# Side-chain swaps in a minibinder against ribosomal protein eS19A

The target was small ribosomal subunit protein eS19A from Schizosaccharomyces pombe.

Target sequence: MAGVSVKDVDAQKFITAYAAFLKRSGKMTTPQWIDIVKTGTHKELAPYDPDWYYVRAAAIARHIYLRKQVGVGRLCKVYGGSVNRGMRPSHHRDGSGSVQRKVVQSLEKIGVLEKSDNGGRRISQQGQRDLDRIAYSLLEEESE

Starting binder sequence: SPAEDRELLRIYKKTVRMFREGAPKEDIREEAYQFMGLFFKIAKEKEWDEDIDFELLEMQDNMAKEVAMILKAL

This is the structural model for those sequences.
């Protein structure tokens, strides 16, 4: 037990550090549509930064860590069902929840999240140790 | 910030409207890349405090995907 909690560290510092860790792992799945932006003909107009996805993943992991358990449906509820289901129940699943679902699935695949009994996700023991290690490292740096 | 979130939505709506109305491709690309620049700025520099607005994140992610598809279609 490190005696340090993720909540004891500044949120932005923690998220930045953990995002770097996730990026180094090389196992996170990113949305495919990002490649379209990378290959655009107007490179001078839209600076591409792939780190946004890892920052998003770190923020979600921290959120779930602090809340102990978060349902996947709550993370994706606004777009998880259908954008236009009210008048015409069609299959508009392409954009709904895709990034956040991919983030949750990627974090589960690398062992940071695990399924809970009620169908949501919670931080795994390995995930808790990983996040606590990042928090510990950051607080140790501040004491120097 | 709320101001940046509102601006992102404005640029998105303008990009989609221009595409539907058949504006010159170069003008559509310019708006689309302005959208993408702001989207990545918000995503990277967002202050992640204790509460995450997942509805807003999902909406902005869907807008970004749609703008990327517009860029592909040009």
């Amino acid at each position: 037990m490190a005696g340090v909690s993720v909540k004891d560290v500044d949120a932005q510092k923690f998220i930045t550090a953990y995002a770097a860790f996730l990026k180094r792992s090389g196992k996170m799945t990113t949305p495919q549509w990002i490649d379209i932006v990378k290959t655009g003909t107007h490179k001078e107009l839209a600076p591409y930064d792939p780190d946004w996805y890892y920052v998003r993943a770190a923020a979600i992991a921290r959120h779930i860590y602090l809340r102990k358990q978060v349902g996947v449906g709550r993370l994706c509820k606004v777009y998880g069902g259908s954008v236009n289901r009210g008048m015409r129940p069609s299959h508009h699943r392409d954009g709904s929840g895709s990034v956040q679902r991919k983030v949750v699935q990627s974090l589960e695949k690398i062992g940071v999240l695990e399924k809970s009994d009620n169908g949501g996700r919670r931080i795994s023991q390995q995930g808790q140790r990983d996040l606590d290690r990042i928090a510990y490292s950051l607080l140790e740096e501040e004491s120097e | 910030s709320p101001a940046e979130d509102r601006e992102l939505l404005r640029i998105y709506k303008k990009t989609v409207r221009m595409f539907r109305e058949g504006a010159p491709k170069e003008d559509i690309r310019e708006e689309a890349y302005q959208f993408m620049g702001l989207f990545f700025k918000i995503a990277k520099e967002k202050e992640w405090d204790e509460d995450i607005d997942f509805e807003l994140l999902e909406m902005q992610d869907n807008m970004a995907k749609e703008v990327a598809m517009i860029l592909k279609a040009l």

All structures and effects on binding were computed, and none was measured experimentally.

## 1. Q34→R + F40→S

The predicted verdict on Q34→R + F40→S was strongly beneficial relative to the start. On binder helix 2, F40 had rested against target Y48 and W52. Serine kept both neighbors and hydrogen-bonded to the backbone of target D49, while R34 reached target L45 where glutamine had found no steady partner. The pose shifted, perhaps because the smaller side chain let the helix settle against this target loop. This became the working design.

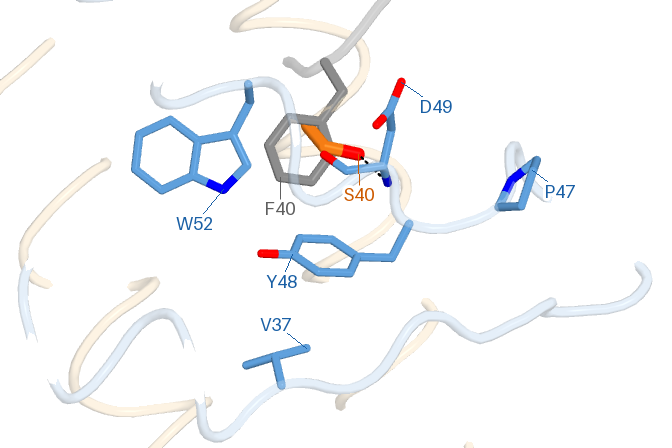
F40→S beside target Y48, D49 and W52, with the old side chain gray, the new one orange and target residues blue. Throughout, dashed lines are the polar contacts of just the one model drawn; the discussion ignores those that don't recur across predictions.

## 2. S40→F

Against the working design, S40→F was predicted to bind far more weakly. The restored ring touched target V37, Y48 and W52, but the hydrogen bond to target D49 disappeared and the binder moved. Because R34 stayed, this reversal isolated the value of serine, which probably lay in its small size and its hydroxyl. S40 was retained.

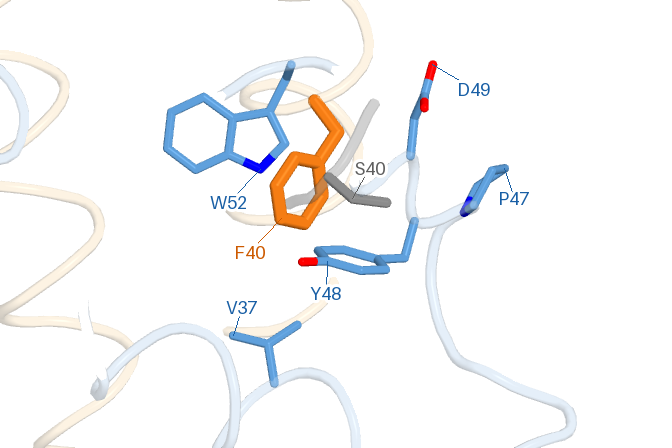
S40→F among target V37, Y48, D49 and W52.

## 3. W48→K + K65→E

Modeled affinity for W48→K + K65→E was compromised. W48, late in helix 2, had covered target I15, R56 and A59. In a shifted pose, lysine lay along target Q12 and I15 and hydrogen-bonded to T16. On helix 3, E65 touched target W33 just as lysine had. Lost nonpolar coverage could explain the decline, but so could the charge reversal at position 65. Neither swap was kept.

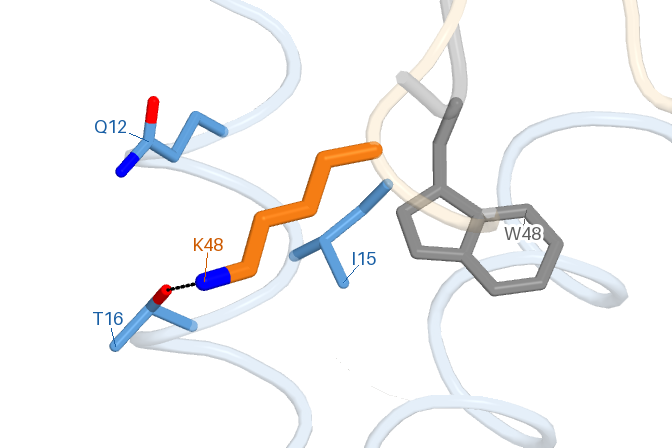
W48→K near target Q12, I15 and T16, with the old binder laid onto the new pose.

## 4. Y33→E + E55→F

Under Y33→E + E55→F, predicted binding was essentially unaffected. Binder Y33 had lain against target V37, K38 and G40, hydrogen-bonding to the K38 backbone; glutamate bonded to target T41 and H42 instead. E55 had only grazed target R88, whereas phenylalanine met target R85 and M87. The exchange of partners brought no net benefit, and the working design stood.

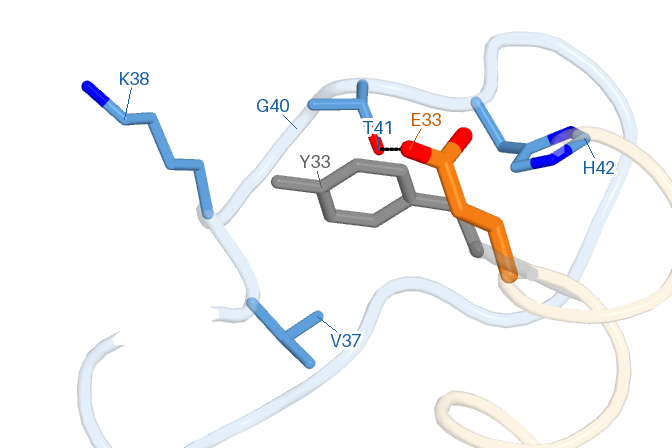
Y33→E with target V37, K38, G40, T41 and H42.

## 5. E47→A + W48→L + I52→L

The computed verdict on E47→A + W48→L + I52→L was improved binding. E47 had lacked a steady partner, but as the pose shifted, alanine settled against target V55. L48 kept target I15 and traded R56 and A59 for Q12 and V55. In the binder's loop, position 52 moved from target H63 to A59. Compact aliphatic groups seemed to suit these target helices, although no single swap could be credited. All three entered the working design.

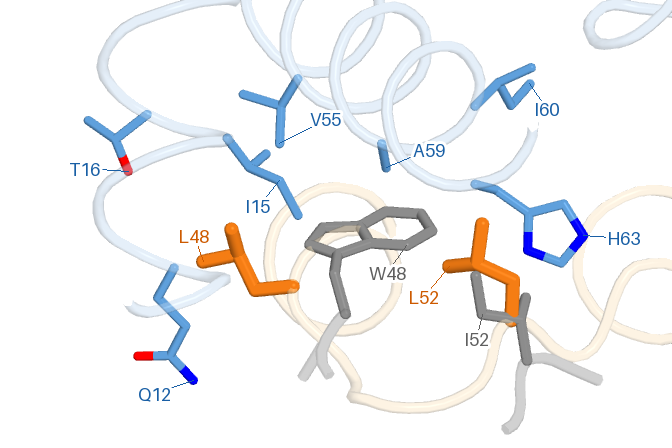
W48→L + I52→L near target Q12, I15, V55, A59 and H63, with the old binder laid onto the new pose.

## 6. Y33→K + L52→F + D61→F

In the models, Y33→K + L52→F + D61→F seemed to hurt binding badly. Previously, Y33 had touched target V37, G40 and H42, L52 had met target A59, and D61 had formed a salt bridge with target R56 beside V99. The variant could not be placed reliably, so its contacts were unknown. Phenylalanine cannot form a salt bridge, which offered one possible cause. The swaps were dropped.

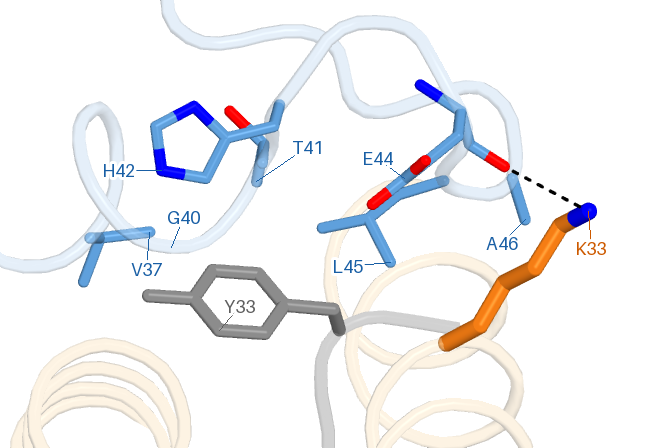
Y33→K with target residues including V37, G40 and H42.

## 7. Y33→F + M36→F

The Y33→F + M36→F variant was predicted to make little difference. Without its hydroxyl, the ring at position 33 left target V37, G40 and H42 for K38 and L45. One helical turn along, F36 touched target V37 and Y48, as methionine had. That patch apparently accepted either hydrophobic shape, and the working design was unchanged.

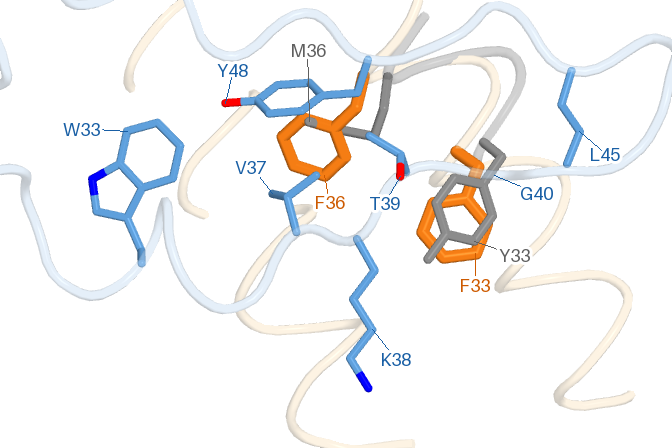
Y33→F + M36→F beside target V37, K38, G40, L45 and Y48.

## 8. E30→R

Compared with the working design, E30→R was modeled as roughly equivalent. On helix 2, glutamate had merely brushed target L45. Arginine reached target H42 and formed a salt bridge with target E44, while binder Y33 lost touch with H42. Peripheral charge pairs often gain little because water competes for both partners, which may have applied here. The swap was not kept.

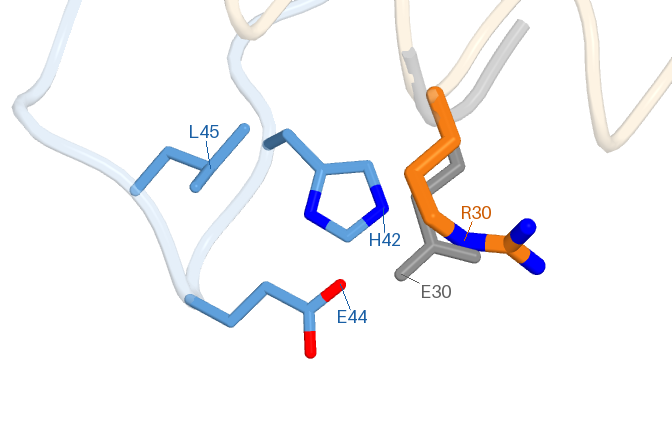
E30→R near target H42, E44 and L45.

## 9. A68→M

Computed affinity for A68→M was about unaltered. Alanine on helix 3 already touched target W33 and I36, and methionine had the same partners. Contacts elsewhere were both gained and lost. A methyl group appeared sufficient for this nonpolar surface, and A68 stayed.

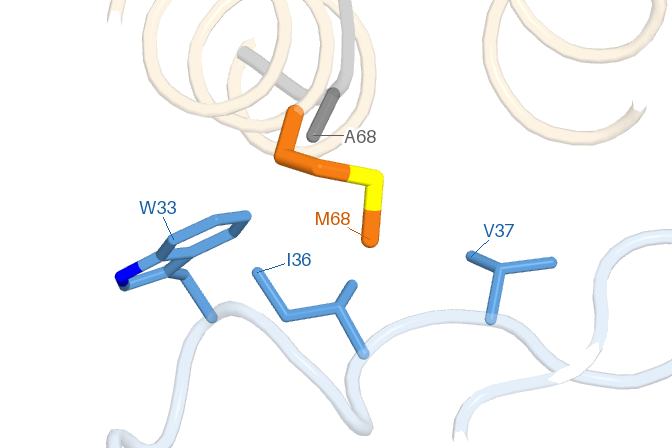
A68→M beside target W33, I36 and V37.

## 10. L52→Y + L57→A

Under L52→Y + L57→A, binding was predicted to be worse. L52 had sat against target A59, whereas tyrosine leaned on target R56 and hydrogen-bonded to it. L57 had also rested on that arginine, but alanine scarcely reached it or target Q100. The new polar bond probably did not repay the lost leucine packing, though the two effects were not separated. Both leucines stayed.

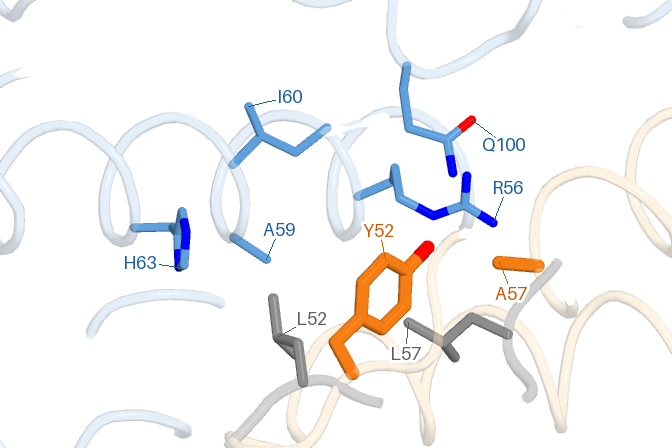
L52→Y + L57→A among target R56, A59, H63 and Q100.

## 11. D61→M

The modeled verdict on D61→M was sharply reduced binding. Aspartate on helix 3 had paired with target R56 and touched V99. Methionine spread across target W52, R56, V99 and Q100, but carried no charge. This single swap suggested that covering the arginine without balancing its charge was costly, however broad the contact. D61 was retained.

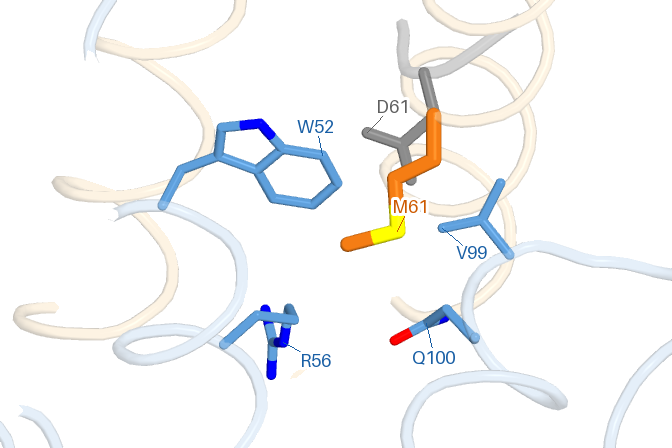
D61→M among target W52, R56, V99 and Q100.

## 12. K44→Y + F54→V

K44→Y + F54→V seemed to hurt predicted binding. On helix 2, tyrosine replaced lysine's salt bridge to target D49 with a hydrogen bond and stayed against target W52 and V55. On helix 3, F54 had reached target H63 and L75, while valine found no steady partner. The pose also shifted. Losing the phenyl ring was a plausible cause, but the tyrosine's bulk could have contributed. Neither was carried forward.

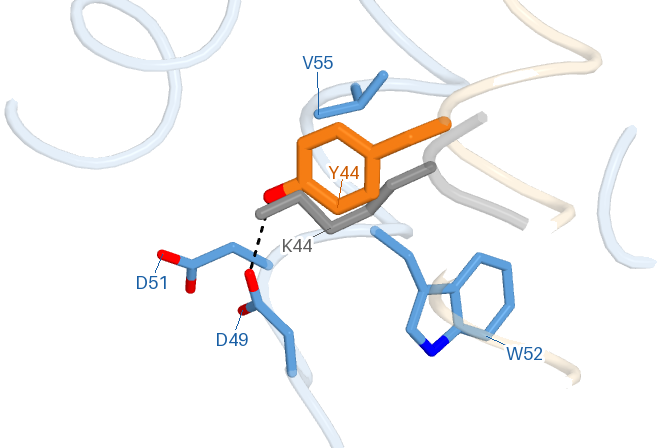
K44→Y beside target D49, W52 and V55.

## 13. A64→H

The predicted effect of A64→H was inconsequential. Alanine on helix 3 had touched target W33, whereas histidine met target W52, with which binder S40 now lost contact. Trading one tryptophan for another seemed to offer no advantage, and the working design kept A64.

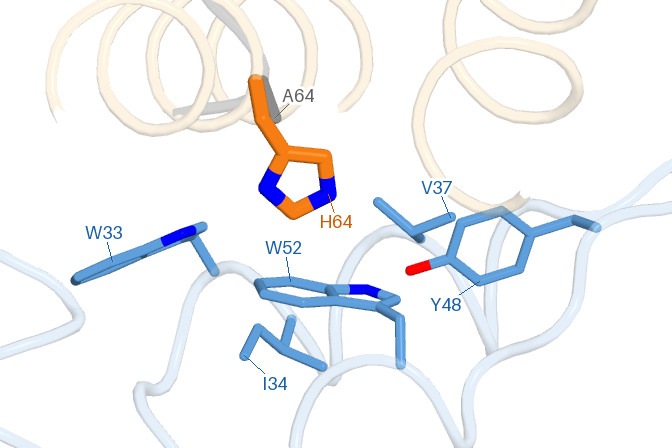
A64→H near target W33, Y48 and W52.

## 14. D61→Q + K65→M + L71→Y

Against the working design, D61→Q + K65→M + L71→Y was computed to be weaker. Glutamine hydrogen-bonded to target R56 and the backbone of V99, but the salt bridge was gone. M65 kept target W33 and added V99, and Y71 lay on target I36 and V37 where leucine had only skimmed I36. As in design 11, extra contacts apparently failed to replace the charge, although here the cause was not isolated. The swaps were set aside.

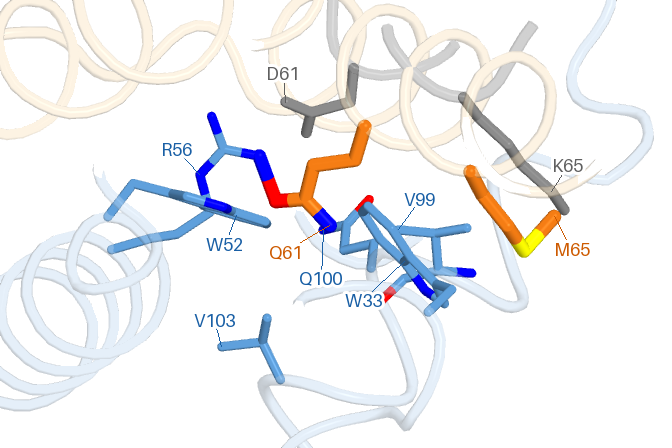
D61→Q + K65→M among target W33, W52, R56 and V99.

## 15. K44→I

Predicted affinity for K44→I was slightly improved. Isoleucine gave up the salt bridge to target D49 but still touched that residue, along with target W52 and V55. Elsewhere, the binder's own D49 gained a hydrogen bond to target Q12, and binder E50 paired with target R62. A branched hydrocarbon may have fitted the tryptophan and valine a little better, or the indirect gains may have mattered. I44 joined the working design.

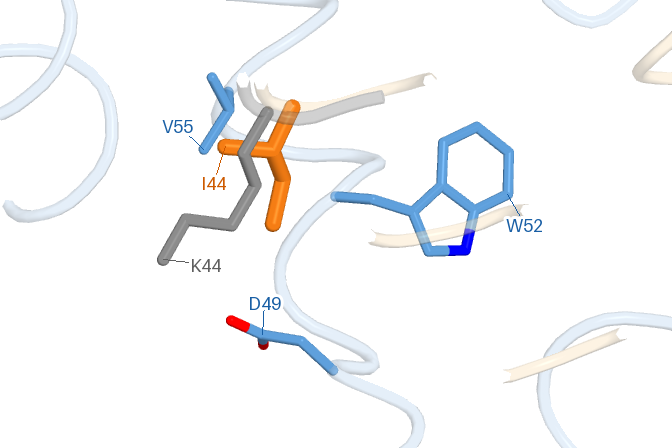
K44→I beside target D49, W52 and V55.

## 16. A43→Y + D61→T + K65→L

Under A43→Y + D61→T + K65→L, modeled binding was far worse. Y43 kept alanine's contact with target W52 and added a hydrogen bond to target R56. T61 touched target W33 and V99 but lost the salt bridge to R56, while L65 stayed on target W33 and added S96. The missing carboxylate was again a likely cause, possibly compounded by crowding from tyrosine, since binder I44 and A47 both left target V55. None of the swaps was kept.

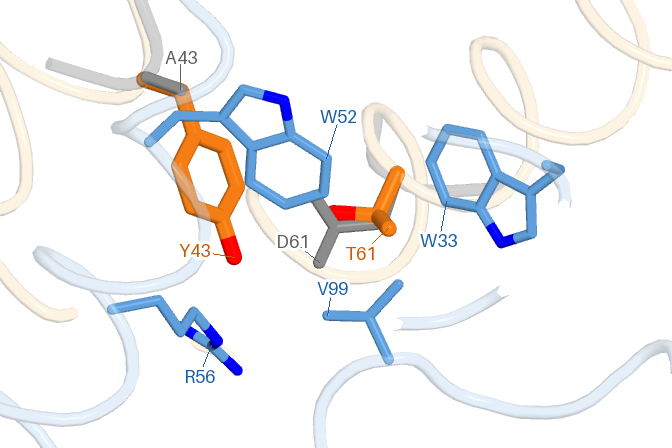
A43→Y + D61→T near target W33, W52, R56 and V99, with the old binder laid onto the new pose.

## 17. A47→M

The predicted verdict on A47→M was reduced binding. Alanine had touched only target V55, and methionine extended to R56 and A59 as well. Its binder neighbors, however, lost contacts: L48 with target V55, D49 with target Q12, and E50 with target A11. The longer side chain probably disturbed the seating of the end of helix 2. A47 stayed.

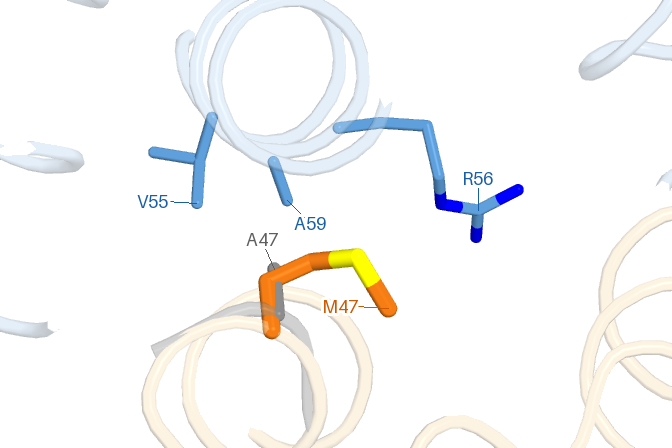
A47→M beside target V55, R56 and A59.

## 18. A3→E + M36→I + K65→M

In the models, A3→E + M36→I + K65→M seemed binding-neutral. Position 3, on helix 1, had no steady target contact before or after. I36 preserved methionine's contacts with target V37 and Y48, and M65 remained on target W33 while adding R93. The existing partners were thus conserved, and the working design stood.

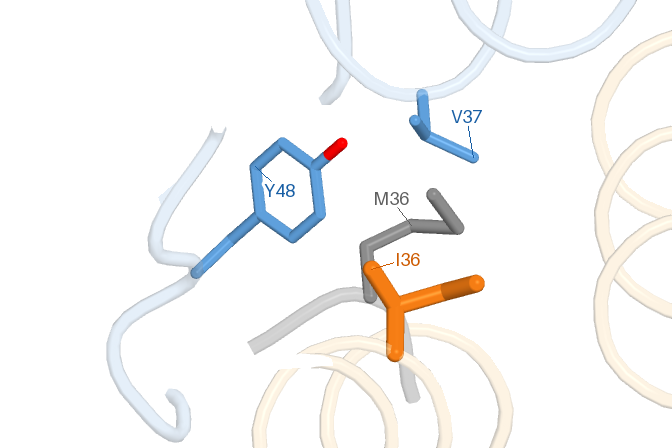
M36→I beside target V37 and Y48.

## The final design and what the target wants

The best overall was design 15, carrying Q34→R + F40→S + K44→I + E47→A + W48→L + I52→L. It was predicted to bind far better than the start, and its interface was modeled with confidence.

Final binder sequence: SPAEDRELLRIYKKTVRMFREGAPKEDIREEAYRFMGLFSKIAIEKALDEDLDFELLEMQDNMAKEVAMILKAL

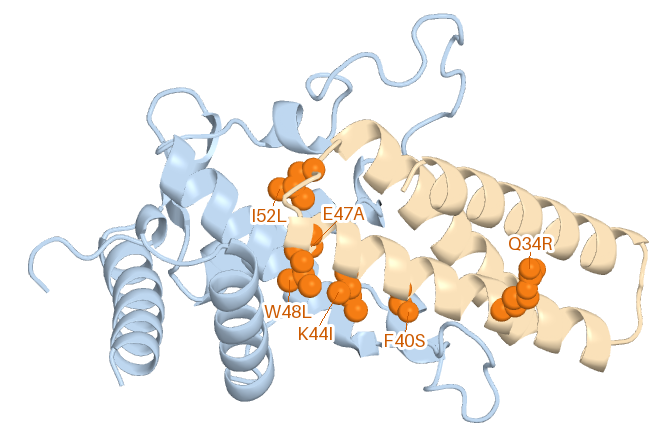
The whole final complex, with the target pale blue, the binder pale orange and side chains that differ from the start as orange spheres.

The predictions favored an interface carried by binder helices 2 and 3, with the clearest preferences at two polar positions. Position 40 favored a small serine that could hydrogen-bond to the backbone of target D49. Position 61 favored aspartate opposite target R56, and every design that removed it fared worse. Not all salt bridges mattered equally: the one from position 44 was dispensable, and a new one from position 30 made little difference.

Around target I15, W52, V55 and A59, the predictions favored modest aliphatic side chains, with alanine at 47 and, slightly, isoleucine at 44. Leucines at 48, 52 and 57, alanine at 43 and phenylalanine at 54 were supported only by combined swaps. Position 36 accepted several hydrophobic residues against target V37 and Y48, and alanines at 64 and 68 sufficed against target W33.

The changes to avoid, by these predictions, were a bulky ring at 40, a long side chain at 47 and an uncharged residue at 61, even when the replacement touched more of the target.